# Shaping a minibinder against a DUF4177 domain-containing protein

The target is a DUF4177 domain-containing protein from a Flavobacteriales bacterium: MLIPFFVFSQKRSKKSSKNSETAMYDMMTIKGVEVPFMEFIPEEEKTDLSNDQLIEFQMKSMLQPGKFKISLDFGNIQTKETTELMRAASRYNSMMVAVNALNAKGWEFVSSDIIANQEVIIHYYYMRKKK

The starting design is a 91-residue minibinder: GDEEKKALRIFGRTIKRIAKEAGVDEVVKLVDEFLEDVKGGVSVDELVEQLKAIMKKFYFKLKEQVENGDPKAKQPEVKRMYLYLEINFGN

Structure prediction before any mutation:
């Protein structure tokens, strides 16, 4: 014998209960766009690079970026704290500097991902904070 | 000169570590041969060409792993290496 209101109750319970339970954390994303070492060099200086310097820059780029362009996405969370963090993000040159700044404000690392988009490597760190 | 070879040794050891993480034994072997050639007095130009050939092979091995869904290719440093090589060697 099938119980129709079990199915109905399951639907309502999942919709309302799950959303309420998942509201235990605020979420945010640290986005880091890699900038190659060659982009730090003014165009007028690039012709002065020795072959040795070019090789060194190419090898370094295979192992790590020259720096990151970092932005923070707090979604709808707009407080004095998140506003100040987003303004400070332009001064962050590494993902770990951003992680440490967020950790100091009670955000913890959850997971990360990395993609290539339009020939640029992009890192995403997902952070959470208990409400 | 000596500074270039020092940089090549450091680079080779790092690539070897990443290749080990990826489980790409052929690349690990090629990097070991490269590191011996650095000690053996092979010219910087020849070493650079040897390294480019190794990195191209590494790209195709990693591409195969990614296409097969191999979990070793999902490790952060391995995945980044693949993405970097895809940008520079992919079509």
């Amino acid at each position: 014998m099938l119980i129709p209101f079990f199915v109905f109750s399951q639907k309502r319970s999942k919709k309302s209960s799950k959303n309420s339970e998942t509201a235990m954390y605020d979420m945010m994303t640290i986005k880091g766009v890699e900038v190659p070492f060659m982009e730090f060099i003014p165009e007028e200086e690039k012709t002065d690079l020795s072959n040795d310097q070019l090789i060194e820059f190419q090898m370094k780029s295979m192992l790590q970026p020259g720096k990151f362009k970092i932005s923070l996405d707090f979604g709808n969370i707009q407080t004095k704290e998140t506003t100040e963090l987003m303004r400070a993000a332009s001064r962050y040159n590494s993902m770990m500097v951003a992680v440490n700044a967020l950790n100091a404000k009670g955000w913890e690392f959850v997971s990360s991902d990395i993609i290539a988009n339009q020939e640029v490597i992009i890192h995403y760190y997902y952070m959470r904070k208990k409400k | 000169g000596d500074e270039e070879k020092k940089a090549l040794r450091i680079f080779g050891r790092t690539i070897k570590r990443i290749a080990k993480e990826a489980g790409v034994d052929e690349v690990v072997k090629l990097v070991d041969e490269f590191l011996e050639d650095v000690k053996g007095g092979v010219s910087v130009d020849e070493l650079v060409e040897q390294l480019k050939a190794i990195m191209k092979k590494f790209y195709f091995k990693l591409k195969e792993q990614v296409e097969n869904g191999d979990p070793k290719a999902k490790q952060p440093e391995v995945k980044r290496m693949y993405l970097y090589l895809e940008i520079n060697f992919g079509n």

The site has two parts. A helical stretch of the target presents hydrophobic I55, M59, M62 and L63 among D52, E56, Q58, K60 and S61, then runs into a loop at Q64 and P65. Nearby strands offer I114, I115, A116 and I121, along with acidic E34 and D113. Binder helices 1 and 3 face the helical stretch, while helix 4 spans both parts.

However plausible they look, all structures and binding effects here are computed, not measured. Each trial mutates the template, the best design so far, which is initially the starting design.

## Trial 1: M81L and L83V

Versus the template, the M81L/L83V variant is probably a far weaker binder. In the template's helix 4, M81 rests on target M62, and L83 covers target I114, I115, A116 and I121. The variant yields no reliable pose. Shorter side chains may fail to reach these surfaces, though neither mutation is isolated.

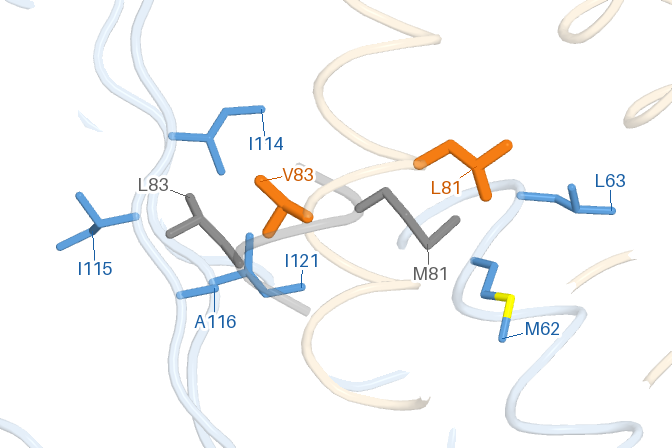
L83V and M81L near target M62, I114 and I121, with old side chains gray, new ones orange and target residues blue. Here and below, any dashes link polar atoms that lie close in one sampled model; the text follows the consensus of the predictions, so the two can differ.

## Trial 2: F11W, V48W and M55I

With F11W, V48W and M55I in place, the binder is predicted to outperform the template. On helix 1, W11 keeps phenylalanine's contacts with target M59 and L63, and trades M62 for E56 and K60. On helix 3, W48 extends from target I55 to E56 and M59, while binder I55 stays on M62. Broader coverage of the target helix may explain the shared gain. This variant becomes the template.

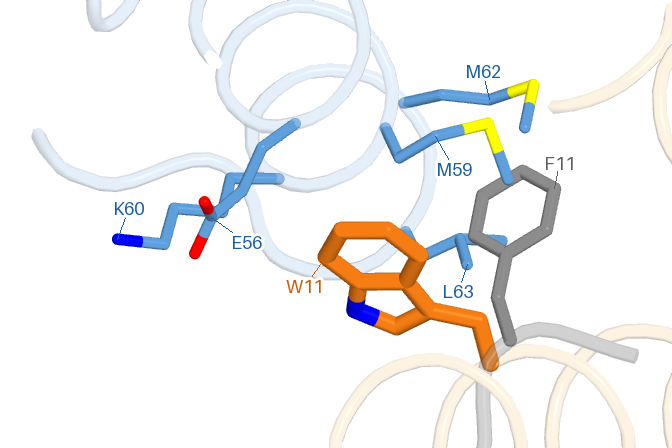
F11W beside target E56, M59, K60, M62 and L63.

## Trial 3: E4N, K79A and L83F

Computationally, the E4N/K79A/L83F binder compares very unfavorably with the template. On helix 4, K79 forms a salt bridge with target D113 and a hydrogen bond to the I114 backbone, and alanine loses both. F83 moves from target I114 and I115 to A116 and I121. Position 4, on helix 1, makes no steady contact either way, so a weaker hold on the strands is the likelier cause.

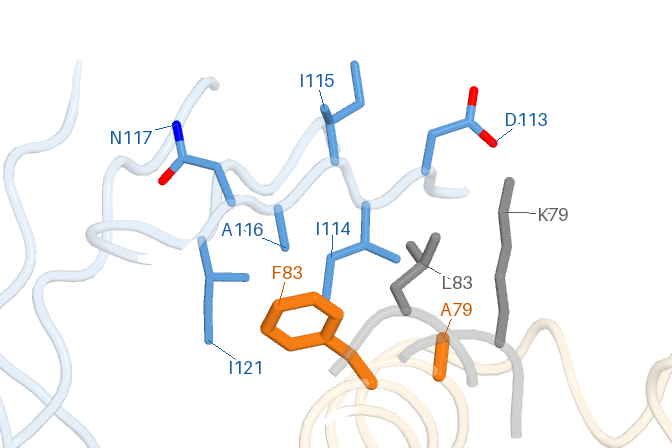
L83F and K79A near target D113, I114, A116 and I121.

## Trial 4: I55K, R80Q and Y84M

I55K, R80Q and Y84M are expected to lower affinity sharply. No dependable pose emerges. In the template's helix 4, R80 pairs with target E34 and hydrogen-bonds to the backbone of S61 and M62, while Y84 lies against S61, M62 and I121. The mutations remove that positive charge and that ring, and put a charge where binder I55 meets hydrophobic M62. Any could be costly.

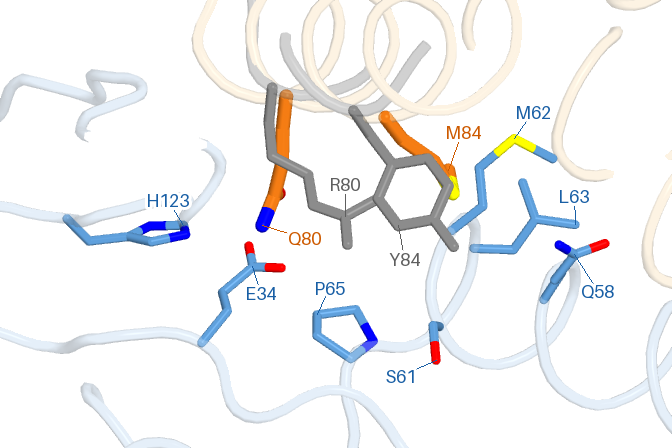
R80Q and Y84M, laid onto the earlier pose, near target E34, S61 and M62.

## Trial 5: E4L and W48V

The binder is altered by E4L and W48V, and its predicted grip tightens. L4 settles against target D52, where glutamate had no steady contact and carried a like charge. V48 retains only target I55, which W11 now reaches too. Removing repulsion may help, and tryptophan at 48 appears dispensable. This variant becomes the template.

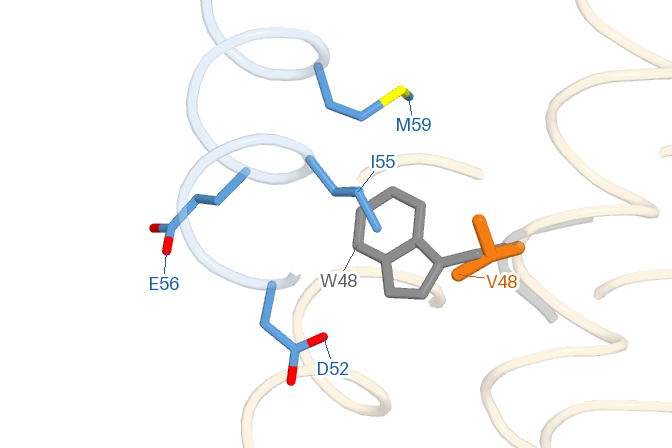
W48V beside target D52, I55, E56 and M59.

## Trial 6: W11F and I55F

The modelled interaction between the target and the W11F/I55F variant suffers. F11 keeps target M59 and L63 and gains M62, but gives up I55 and E56. Binder F55 holds M62 but loses M59. Thinner coverage of the target helix may be responsible, despite new contacts elsewhere on helix 1.

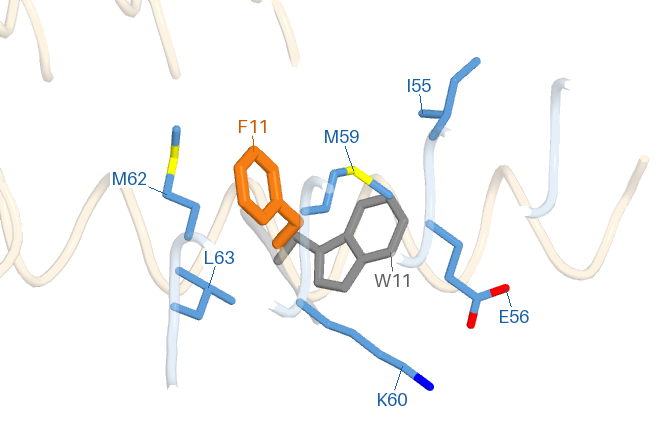
W11F beside target I55, E56, M59, M62 and L63.

## Trial 7: W11F, V31I and L83I

The W11F/V31I/L83I variant is probably a much weaker binder than the template. F11 again loses target I55, and position 31, on helix 2, stays off the interface. I83 keeps target I114 but loses I115 and A116, and the bridge from binder K79 to D113 disappears. Isoleucine branches closer to the backbone than leucine and may fit the strands less well.

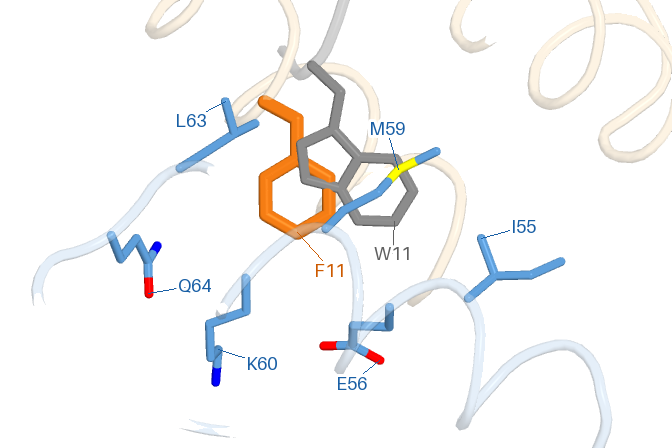
W11F beside target E56, M59, K60 and L63.

## Trial 8: I15T and R80V

With I15T and R80V in place, the binder roughly matches the template in the predictions, but adopts a different pose. On helix 1, T15 only grazes target F37, whereas isoleucine touched M62. V80 cannot make arginine's salt bridge or hydrogen bonds, and rests on target F40 and E119. The tie therefore says little about replacing R80 in the original pose. The template stays.

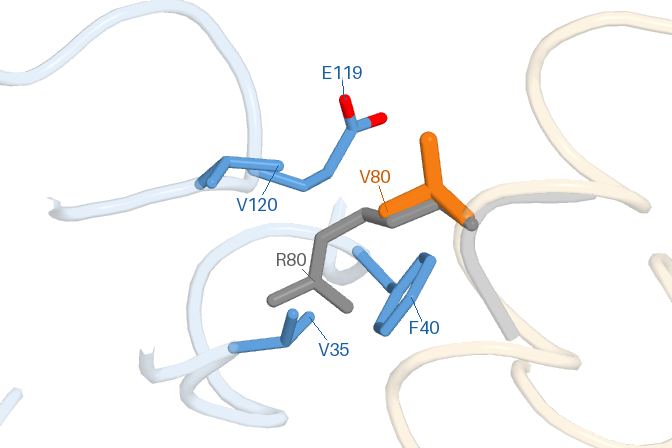
R80V, with the old binder laid onto the new pose, near target F40 and E119.

## Trial 9: I55H, K79R and R80Y

In the model, the I55H/K79R/R80Y binder fares far worse than the template. The pose shifts, and the more polar H55 leaves target M59 and M62. R79 keeps the hydrogen bond to target I114 but loses the D113 bridge, so positive charge alone seems insufficient. Y80 hydrogen-bonds to target E34, but lacks arginine's salt bridge and backbone bonds.

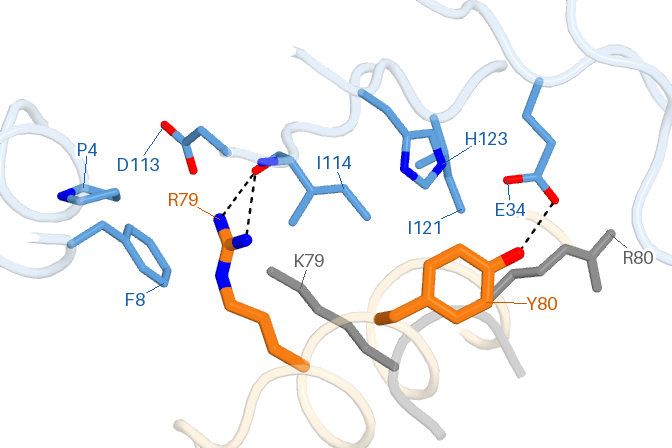
R80Y and K79R near target F8, E34, D113, I114 and I121.

## Trial 10: G12A, V31I and I55M

G12A, V31I and I55M are expected to lower affinity. Position 12, on helix 1, and position 31 make no steady target contact. Binder M55 keeps target M62 but loses M59. Isoleucine may fit better, although the other mutations could act through the binder's own packing.

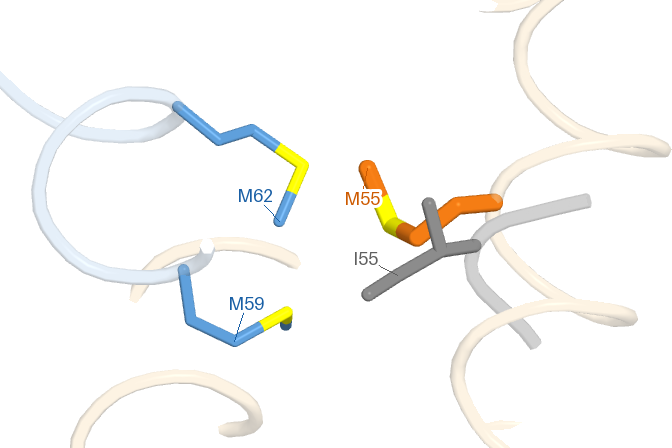
I55M beside target M59 and M62.

## Trial 11: I55M, E77T and L83F

I55M, E77T and L83F alter the binder and loosen its predicted grip. This time M55 keeps both target methionines, so losing M59 is no general explanation for this mutation. On helix 4, T77 gives up only a glancing contact with target L63. F83 trades target I115 for I121, and the bridge from binder K79 to D113 is lost, perhaps because the ring reseats the helix.

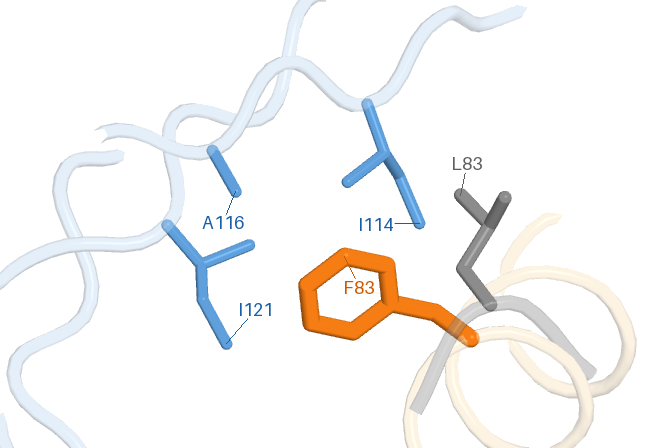
L83F, with the old binder laid onto the new pose, near target I114, A116 and I121.

## Trial 12: E77Q and Y84N

The computed interaction with the target suffers under E77Q and Y84N. Q77 has no steady contact. N84 keeps target I121 and hydrogen-bonds to the backbone of S61 and M62, where tyrosine packed against them. Those bonds apparently do not repay the loss of a broad ring.

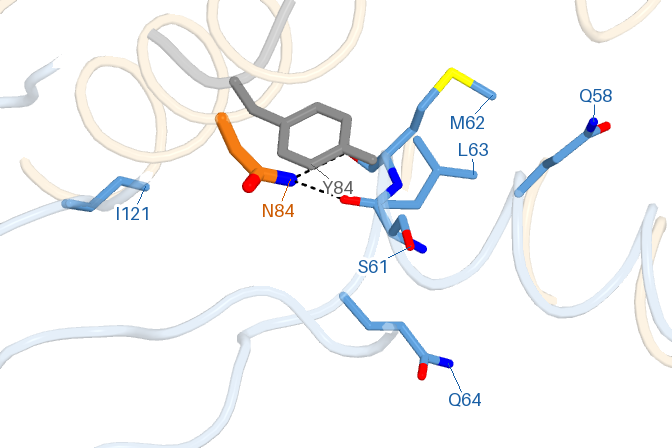
Y84N near target S61, M62 and I121.

## Trial 13: L4E, K56R and R80P

Versus the template, the L4E/K56R/R80P variant probably binds far more weakly. E4 leaves target D52, and binder position 56, on helix 3, remains off the interface. The pose changes, placing P80 on target F40 and E119. Valine reached those residues in trial 8 without an overall penalty, so proline's strain on helix 4, or the other mutations, may matter here.

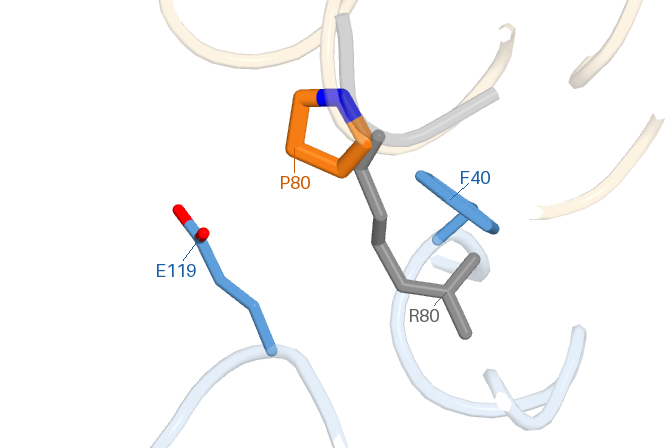
R80P, with the old binder laid onto the new pose, near target F40 and E119.

## Trial 14: W11I and R80A

With W11I and R80A in place, the binder is predicted to underperform the template badly. No trustworthy pose is found. Isoleucine is much smaller than the tryptophan spanning target I55 to L63, and alanine cannot reproduce R80's bonds to target E34, S61, M62 and Q64. Both helices plausibly lose their footing.

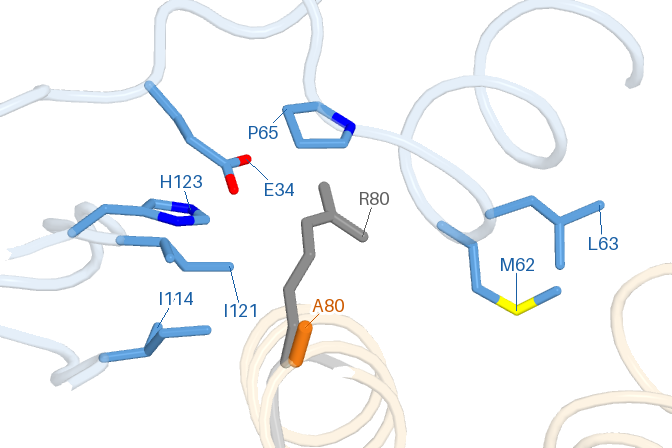
R80A, laid onto the earlier pose, near target E34, M62 and P65.

## Trial 15: W11R and M81F

Computationally, the W11R/M81F binder compares favorably with the template. R11 forms a salt bridge with target E56 while lying along M59, K60 and L63. Arginine's long stalk and charged tip seem suited to this mixed surface. F81 keeps target M62 and adds L63. Either mutation could supply the gain, and both enter the template.

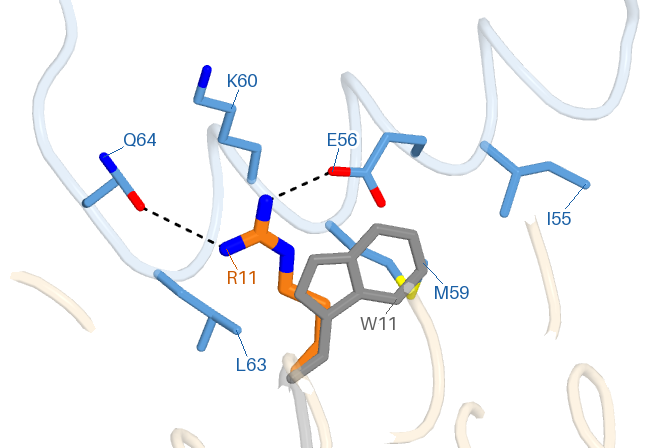
W11R beside target E56, M59, K60 and L63.

## Trial 16: L4P and L51E

L4P and L51E are expected to reduce affinity. P4 loses leucine's packing on target D52 and I55, and binder G1 and L8 also let go, suggesting a disturbed start to helix 1. On helix 3, E51 touches target M59 more than leucine did, but brings a charge to a hydrophobic surface.

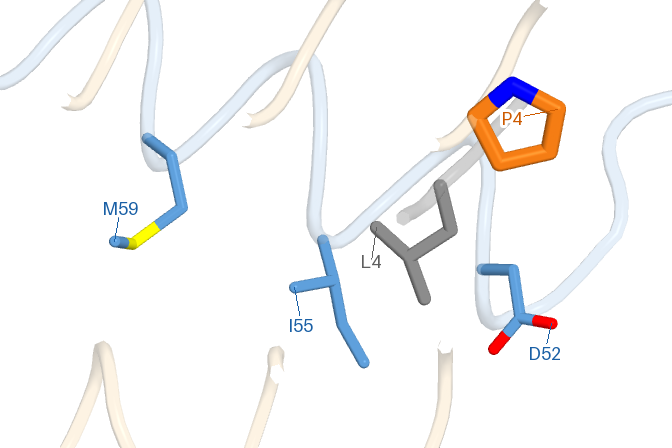
L4P near target D52, I55 and M59.

## Trial 17: L4E and K79N

The binder is altered by L4E and K79N, and its modelled grip loosens greatly. E4 replaces leucine's packing with a negative charge near target D52. N79, shorter than lysine and neutral, loses the D113 bridge and the I114 backbone bond. Both changes plausibly hurt.

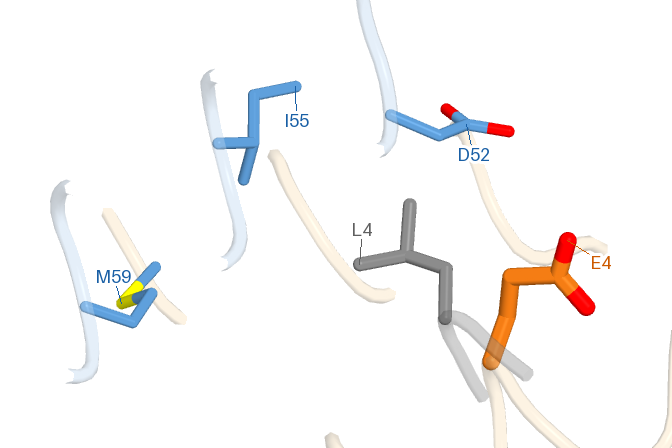
L4E near target D52, I55 and M59.

## Trial 18: R80T and I87R

The predicted interaction between the target and the R80T/I87R variant suffers severely, and no credible pose remains. Threonine lacks the reach and charge behind R80's bonds. Further along helix 4, I87 rests on target A116, E119 and I121, where arginine may fit poorly despite the nearby acid.

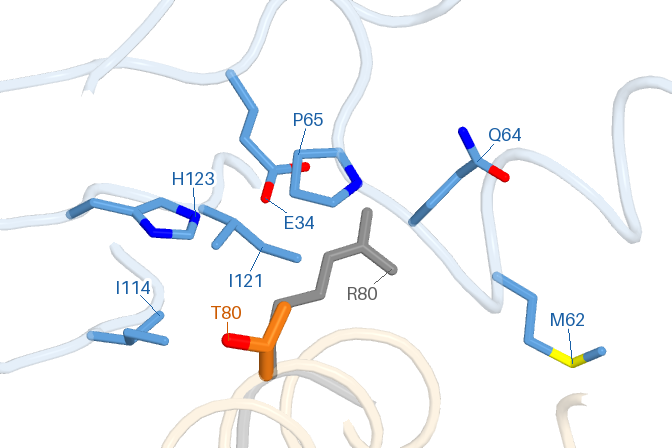
R80T, laid onto the earlier pose, near target E34, M62, Q64 and P65.

## What this target wants

The best design comes from trial 15 and carries E4L, F11R, M55I and M81F. It has a confidently modelled interface and is predicted to bind far better than the start.

Its sequence is: GDELKKALRIRGRTIKRIAKEAGVDEVVKLVDEFLEDVKGGVSVDELVEQLKAIIKKFYFKLKEQVENGDPKAKQPEVKRFYLYLEINFGN

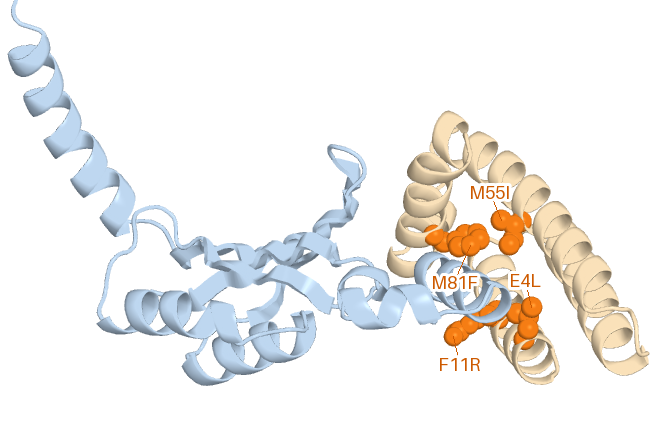
The final complex, with the target pale blue, the binder pale orange and side chains that differ from the start as orange spheres.

Along the target helix, the predictions favor hydrophobic cover with well-placed charge. That means binder leucine at 4 against D52 and I55, isoleucine at 55 on M62, and phenylalanine at 81 on M62 and L63. Position 11 favors a large side chain across M59 and L63, with arginine also pairing with E56.

On binder helix 4, they favor keeping K79 for target D113, and R80 for E34 and the exposed backbone around M62. L83, Y84 and I87 supply the packing over target I114, I115, A116 and I121.

The predictions discourage glutamate at 4, proline in these helices, polar residues at 55, and valine, isoleucine or phenylalanine at 83. Replacing R80 held level only once, in a different pose. Because every trial combines mutations, these preferences for individual positions remain inferences.